# Fitting a minibinder to the regulatory protein Spx

A polar protein surface is an awkward thing to bind, because every group that a binder covers must be compensated for the water it loses. The site considered here, on the regulatory protein Spx from Bacillota, posed that problem with loops and neighboring helical turns rich in lysine, arginine and small polar residues.

Target sequence: MNFLFVEYPKCSTCQKAKKWLDAHGVSYDSRSIVEQNPSAAELKEWVARSGLPLKRFFNTSGRKYQALGLKDRLPQMSEAEQLELLATDGMLVKRPLLVGSGLVLAGFREKEWEAALEG

Starting binder sequence: GPDFPEQSFIEDSVDAVRERLGIDIDSKVWKLIIEVVDEVLKKYSGEEEALKAFLKEFKKRYNQ

Modelled complex:
């Protein structure tokens, strides 16, 4: 199947994930998380498809996340407010994302990707 | 100057402090990370050397 790989091309983790996908013969199309950032509607669907908590979709190590104090703010925000916030700036969104018809992965975790794609 | 993206290095540095050192990232720790990152990026062009230097300098200052 062909996946959507949502990435920041300058991110070393995204580059590692892309090499991993290539080495494992996974077919994908690339999308810039900055220039073609995910919409709130896309993120809502992807979070639901992933089975992961919404917080996994935040780039918690990023400059903007830290500058906005989101660790303390997110628990006070509704799901809709968090999705709208993520949609304002792709640099807030965890990357890479791997989006398939039956699964969504957030952030490159080699063991997690192996279990999801090879199992 | 460095041959790797500053934004990605900041993220790797935060991850290293959180995961390798077990230190929670509050505003004081965040400011220290940025200060040490800024200094390391002036001296190192390679990402691996830069991260090693970052961890060494961060630990030194954090323990003062």
């Amino acid at each position: 199947m062909n996946f959507l790989f949502v990435e920041y091309p300058k991110c070393s983790t995204c580059q590692k994930a892309k090499k991993w996908l290539d080495a494992h013969g996974v077919s994908y199309d690339s999308r810039s998380i900055v220039e073609q950032n995910p919409s709130a509607a896309e993120l809502k669907e992807w979070v639901a498809r992933s089975g992961l908590p919404l917080k996994r979709f935040f780039n918690t190590s990023g400059r903007k996340y830290q500058a906005l104090g989101l660790k303390d703010r997110l628990p006070q925000m509704s799901e809709a407010e968090q999705l709208e916030l993520l949609a304002t700036d792709g640099m807030l969104v965890k990357r890479p994302l791997l989006v398939g018809s039956g699964l969504v992965l957030a952030g490159f975790r080699e063991k997690e990707w192996e279990a999801a794609l090879e199992g | 100057g460095p041959d790797f993206p500053e934004q990605s290095f900041i993220e790797d540095s935060v991850d290293a402090v959180r995961e390798r050192l077990g230190i929670d990232i509050d505003s004081k720790v965040w400011k220290l990370i940025i200060e040490v990152v800024d200094e390391v990026l002036k001296k190192y062009s390679g990402e691996e050397e830069a991260l090693k230097a970052f961890l060494k300098e961060f630990k030194k200052r954090y323990n003062q």

All structures and effects on binding were computed, and none was tested experimentally. The 64-residue starting binder had no reliable modeled position on Spx. Each design introduced mutations into the best binder so far, called the parent.

## 1. Gln7Glu, Ser8Leu, Ile25Tyr and Asp38Glu

Carrying these mutations, the design was predicted to bind more strongly than the starting sequence, and it became the parent. In binder helix 1, Glu7 formed a salt bridge with target Arg63, while Leu8 packed against target Tyr8, Lys10 and Cys11. Tyr25, in a binder loop, hydrogen-bonded to the backbone of target Thr60, and Glu38 in helix 2 made no lasting contact. Charge pairing and nonpolar packing plausibly helped, though no single mutation could be credited.

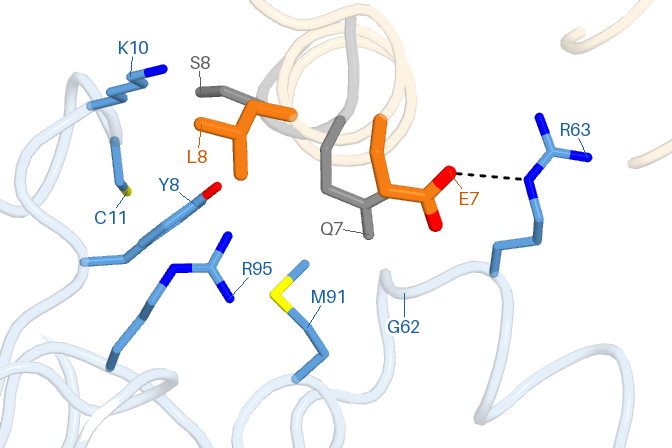
Ser8Leu and Gln7Glu near target Tyr8, Lys10, Cys11 and Arg63, with old side chains gray, new ones orange and target residues blue. Here and below, any dashes link polar atoms that lie close in one sampled model; the discussion ignores those that don't recur across predictions.

## 2. Arg18Tyr

The Arg18Tyr variant had lower predicted affinity than the parent. From helix 1, arginine had hydrogen-bonded to target Thr60 and Ser61, whereas tyrosine held no steady contact. A long, flexible hydrogen-bond donor apparently reached this loop better than a rigid ring did.

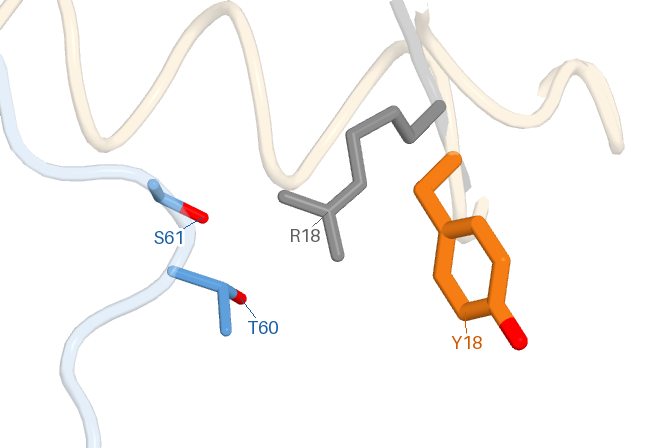
Arg18Tyr beside target Thr60 and Ser61.

## 3. Leu8Ile, Ile10Phe, Ile34His and Glu47Gly

Together, these mutations greatly worsened predicted binding, leaving no dependable pose. Leu8 had packed against the target, while binder Ile10 and Ile34 only grazed target Arg63, and binder Glu47 grazed target Ser12. Branching at position 8 could have spoiled the fit, or glycine could have loosened helix 3, but the effects were inseparable.

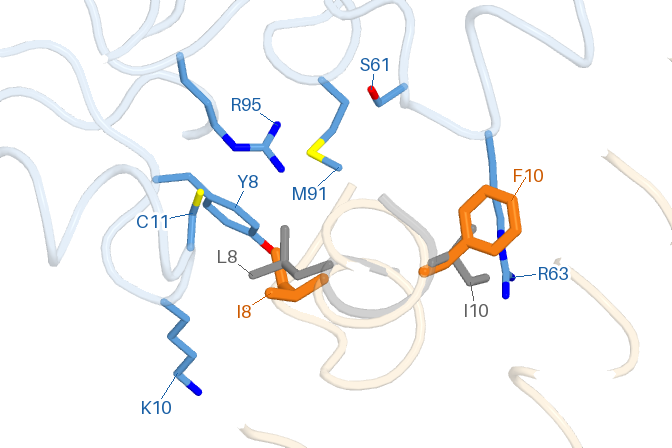
Leu8Ile and Ile10Phe near target Tyr8, Lys10, Cys11 and Arg63.

## 4. Ile34Met and Glu47Arg

With this pair, the design was expected to bind far more strongly, and it became the parent. Met34 in helix 2 brushed target Arg63 as isoleucine had, and Arg47 in helix 3 made no steady contact. Elsewhere, binder Ile10 gained packing against target Arg63, and binder Val14 against target Gln66. Binder Arg18 gained a hydrogen bond to the target Thr60 backbone as Tyr25 lost its own. The benefit therefore seemed indirect, perhaps a reseating of helix 1.

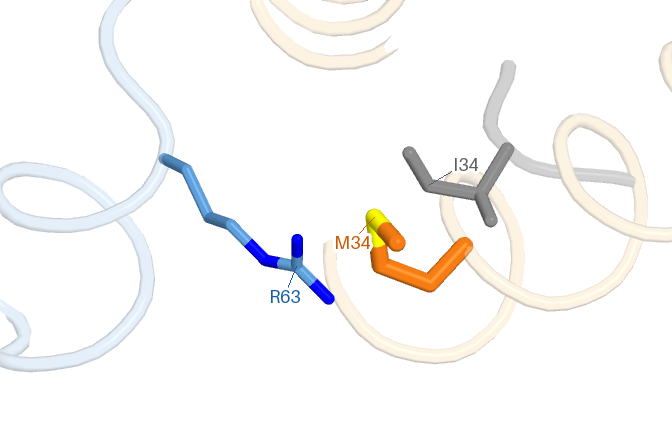
Ile34Met beside target Arg63.

## 5. Glu6Asp and Arg18Phe

For this variant, predicted affinity fell far below the parent's, and the pose became uncertain. Glu6 in helix 1 had scarcely touched target Arg63, but Arg18 had hydrogen-bonded to target Thr60 and Ser61, which a phenylalanine side chain cannot do. That fitted the earlier tyrosine result, although Glu6Asp may have contributed.

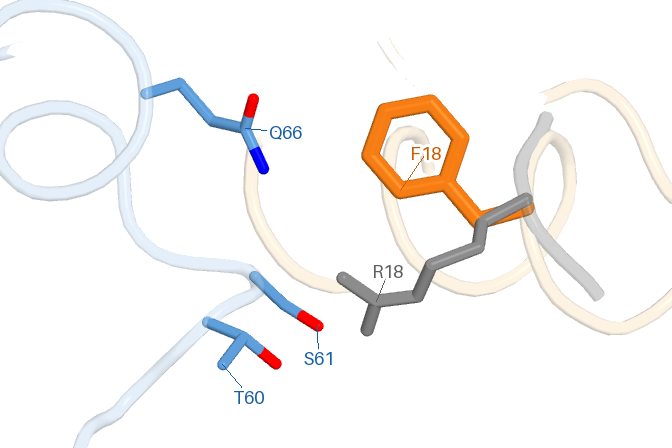
Arg18Phe near target Thr60, Ser61 and Gln66.

## 6. Glu6Asp and Leu8Phe

This combination sharply worsened modeled binding and gave no reliable placement. Leu8 had lain against target Tyr8 and Lys10, where a larger ring might not have fitted. However, Glu6Asp shortened a side chain at the edge of target Arg63 and introduced a poorer helix former, so it also remained a suspect.

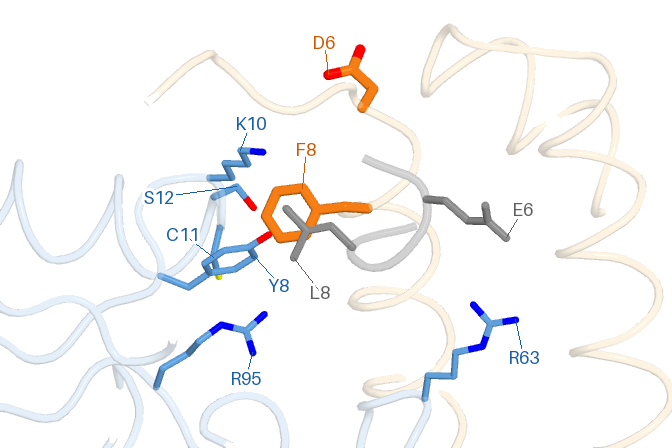
Leu8Phe and Glu6Asp laid onto the parent's pose, near target Tyr8, Lys10 and Arg63.

## 7. Ile33Thr

Carrying Ile33Thr, the design was predicted to be a far stronger binder, and it became the parent. Neither side chain at this helix 2 position steadily touched Spx. The binder even lost Val14's packing on target Gln66, Arg18's bond to the target Thr60 backbone and Asp24's salt bridge with target Lys71. The contacts did not explain the gain; the smaller, more polar residue may have altered the binder's own packing.

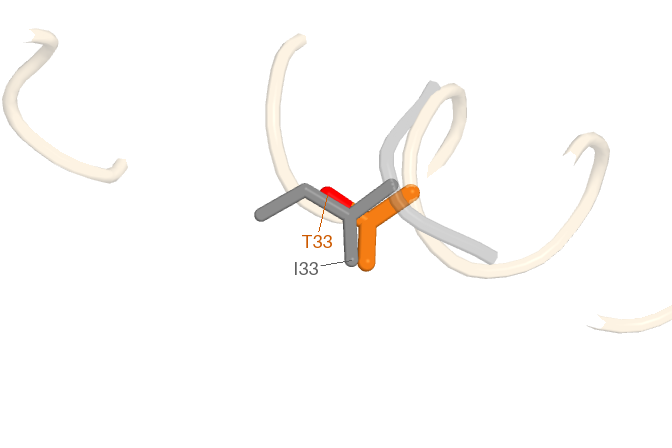
Ile33Thr, with no target residue close enough to be drawn.

## 8. Glu6Gln

The Glu6Gln variant had about the same predicted affinity as the parent, which was retained. Glu6 by now formed a salt bridge with target Arg63, and neutral glutamine made no steady contact. The bridge appeared dispensable, perhaps because binder Glu7 paired with the same arginine.

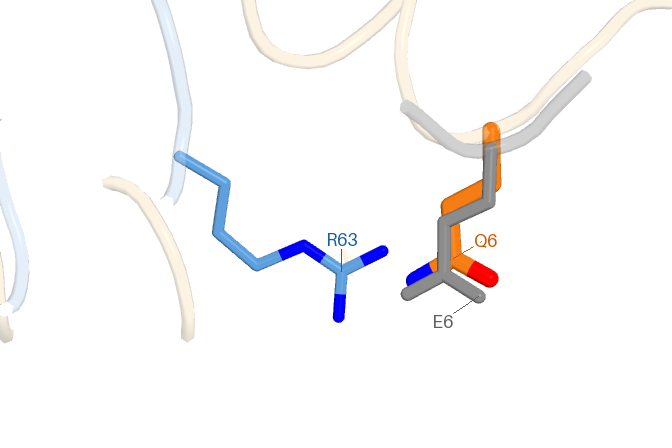
Glu6Gln beside target Arg63.

## 9. Leu8Ser and Lys31Asn

These mutations made predicted binding much worse. Where leucine had packed against target Tyr8 and Lys10, serine only skimmed target Lys10, Cys11 and Ser12. Position 31, in helix 2, had no steady contact before or after. Binder Pro5 gained packing on target Lys10, and binder Glu7 on target Met91, apparently without making up the loss.

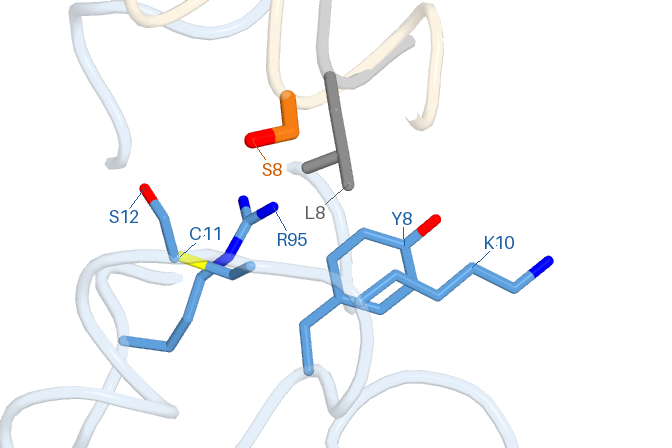
Leu8Ser near target Tyr8, Lys10, Cys11 and Ser12.

## 10. Ile10Trp, Asp15Gln, Arg18Thr and Trp30Met

With these changes, the design was expected to bind far more weakly, and it had no trustworthy pose. Ile10 had packed on target Arg63, Asp15 had hydrogen-bonded to target Ser61, and Arg18 to both Thr60 and Ser61. From helix 2, Trp30 had covered target Arg63, Gln66 and Ala67, a broad surface that methionine would struggle to span. Any of these changes could have mattered.

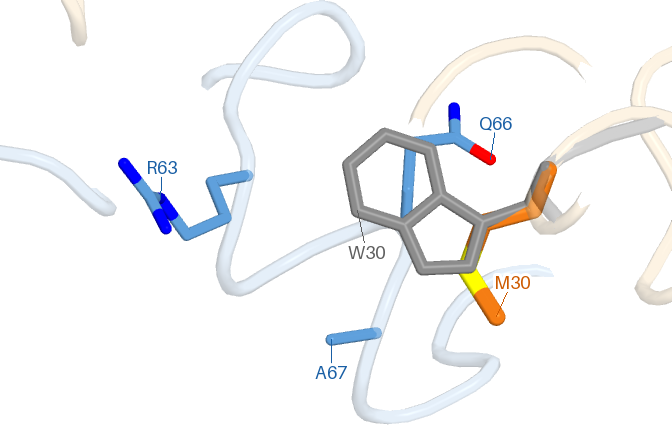
Trp30Met laid onto the parent's pose, near target Arg63, Gln66 and Ala67.

## 11. Glu6Pro, Leu8Met, Val14Pro and Tyr25Phe

This variant's computed affinity was far below the parent's, and its placement was unresolved. Glu6 had paired with target Arg63 and Leu8 had packed on target Tyr8 and Lys10, while Val14 and Tyr25 had rested on target Ser61 and Gln66, respectively. Proline lacks a backbone amide hydrogen, so distortion of helix 1 was a plausible cause. The milder mutations could not be judged separately.

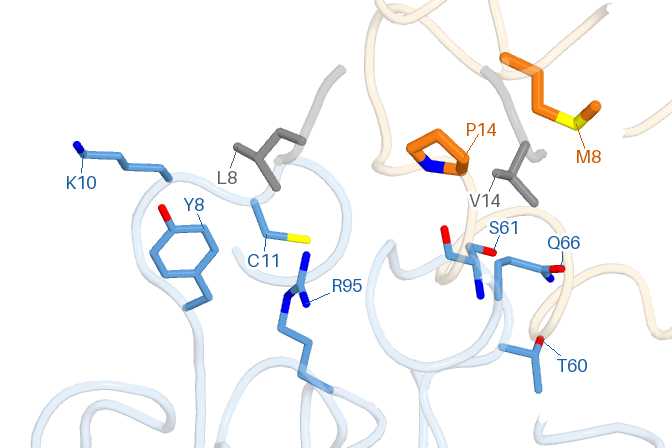
Leu8Met and Val14Pro laid onto the parent's pose, near target Tyr8, Lys10, Ser61 and Gln66.

## 12. Leu8Ser

On its own, Leu8Ser worsened predicted binding. Packing against target Tyr8 and Lys10 gave way to glancing contact with Lys10 and Cys11, while binder Pro5 and Glu7 again gained packing on target Lys10 and Met91. Leucine's nonpolar bulk seemed to suit the ring and the lysine's carbon chain. The drop was smaller than in design 9, suggesting that Lys31Asn had added a cost there.

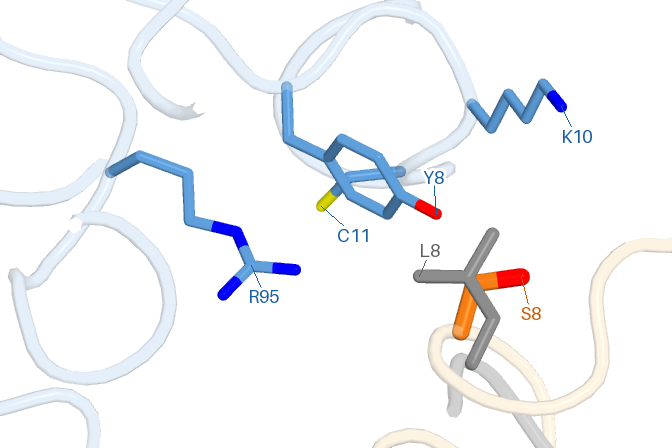
Leu8Ser near target Tyr8, Lys10 and Cys11.

## 13. Pro5Glu and Gln64Asn

Carrying this pair, the design was predicted to bind much like the parent, which was kept. Pro5, in the loop before helix 1, had grazed target Lys10. Glutamate packed against target Tyr8 and Lys10, hydrogen-bonding to the former and forming a salt bridge with the latter. The binder's terminal residue made no steady contact in either form. The cost of shedding water may have offset the new polar bonds.

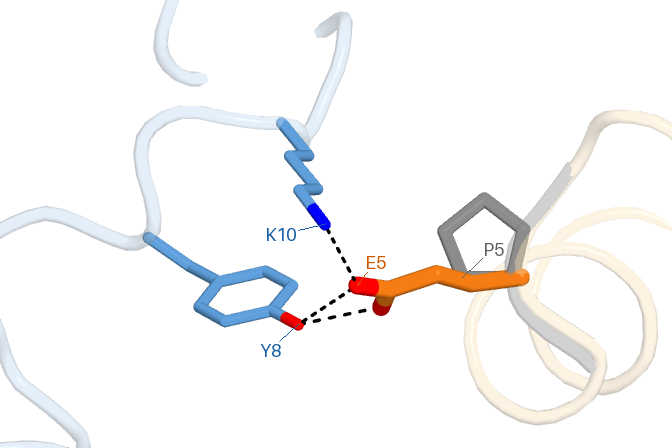
Pro5Glu beside target Tyr8 and Lys10.

## 14. Val14Tyr

The Val14Tyr variant had much lower predicted affinity and no dependable pose. Valine had sat against target Ser61, so the far larger tyrosine probably crowded the loop and kept helix 1 from seating.

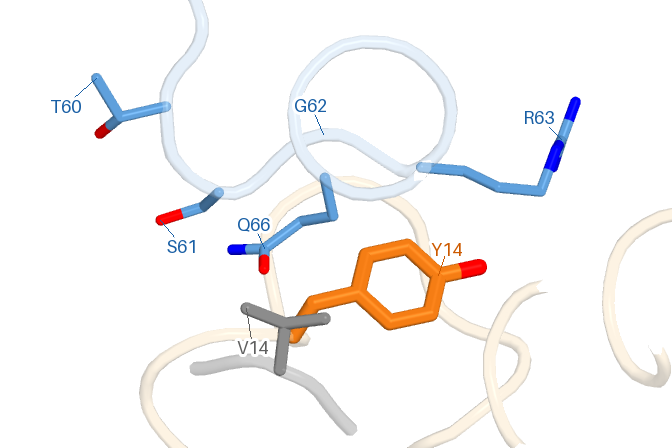
Val14Tyr near target Thr60, Ser61, Gly62, Arg63 and Gln66.

## 15. Glu11His and Asp15Gln

These helix 1 mutations greatly weakened modeled binding. His11 preserved glutamate's hydrogen bond to target Asn59 and its packing on Ser61, but lost the packing on Gly62 and the salt bridge with Arg95. Gln15 lost aspartate's hydrogen bond to target Ser61, merely brushing it and Thr13. Binder Val14 regained contact with target Gln66. Removing these carboxylates from a basic site was probably costly, though their shares were unknown.

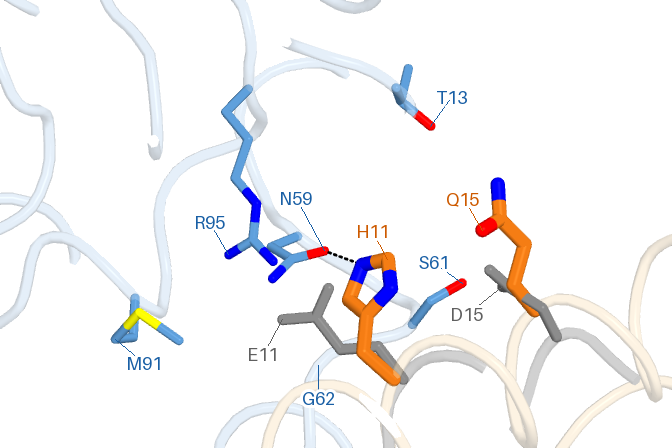
Glu11His and Asp15Gln near target Asn59, Ser61, Gly62 and Arg95.

## 16. Pro5Gly, Ile10Ala, Asp15Ser and Asp24Arg

With these mutations, the design was expected to bind far more weakly, and it could not be placed reliably. Ile10 had packed on target Arg63 and Asp15 had hydrogen-bonded to target Ser61, and both replacements were shorter. Binder loop residues Pro5 and Asp24 had only grazed target Lys10 and Lys71, respectively, though Arg24 could have repelled the latter. No single cause was isolated.

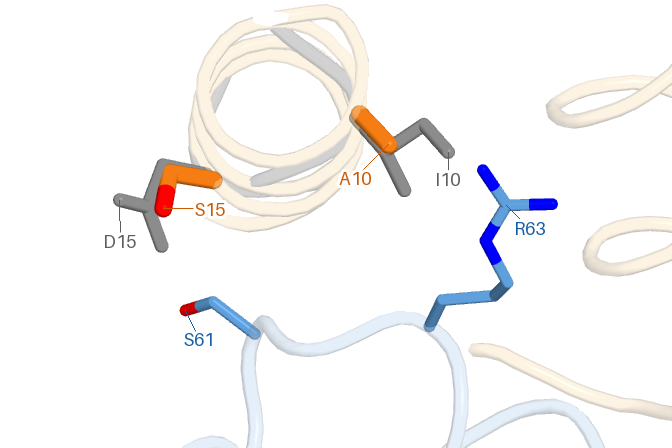
Ile10Ala and Asp15Ser laid onto the parent's pose, near target Ser61 and Arg63.

## What the predictions favored at this site

Design 7 was the best overall, with a confidently modeled interface and far better predicted binding than the start. It carried Gln7Glu, Ser8Leu, Ile25Tyr, Ile33Thr, Ile34Met, Asp38Glu and Glu47Arg.

Final binder sequence: GPDFPEELFIEDSVDAVRERLGIDYDSKVWKLTMEVVEEVLKKYSGREEALKAFLKEFKKRYNQ

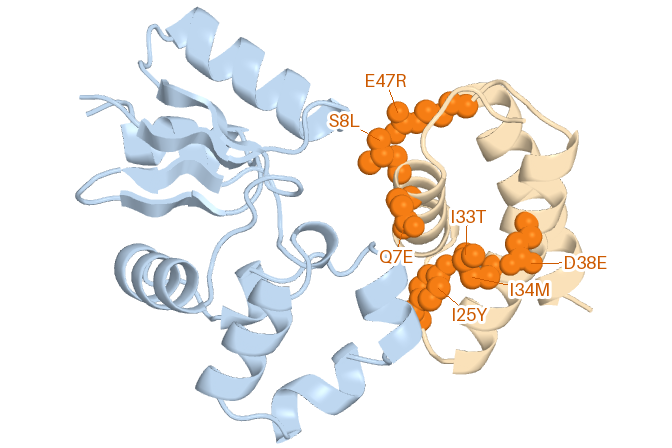
The final complex, with the target pale blue, the binder pale orange and side chains that differ from the start as orange spheres.

The predictions favored an acidic helix 1 laid along the target's loops. Single mutations supported a medium-sized nonpolar side chain like Leu8 against target Tyr8 and Lys10, a compact one like Val14 against target Ser61, and a long donor like Arg18 at target Thr60 and Ser61. With less direct evidence, the models favored binder Glu7 at target Arg63, Glu11 at target Asn59 and Arg95, and Asp15 at target Ser61. Binder Ile10, Tyr25 and Trp30 supplied packing across the target helix bearing Arg63, Gln66 and Ala67.

The predictions argued against serine at binder position 8, aromatic rings at 14 and 18 and, more tentatively, prolines within helix 1 or losing the acids at 11 and 15 together. Salt bridges from positions 5 and 6 offered little apparent benefit. Large predicted gains came instead from Thr33 and from Met34 with Arg47, which hardly touched Spx, so the models also rewarded attention to the residues behind the interface.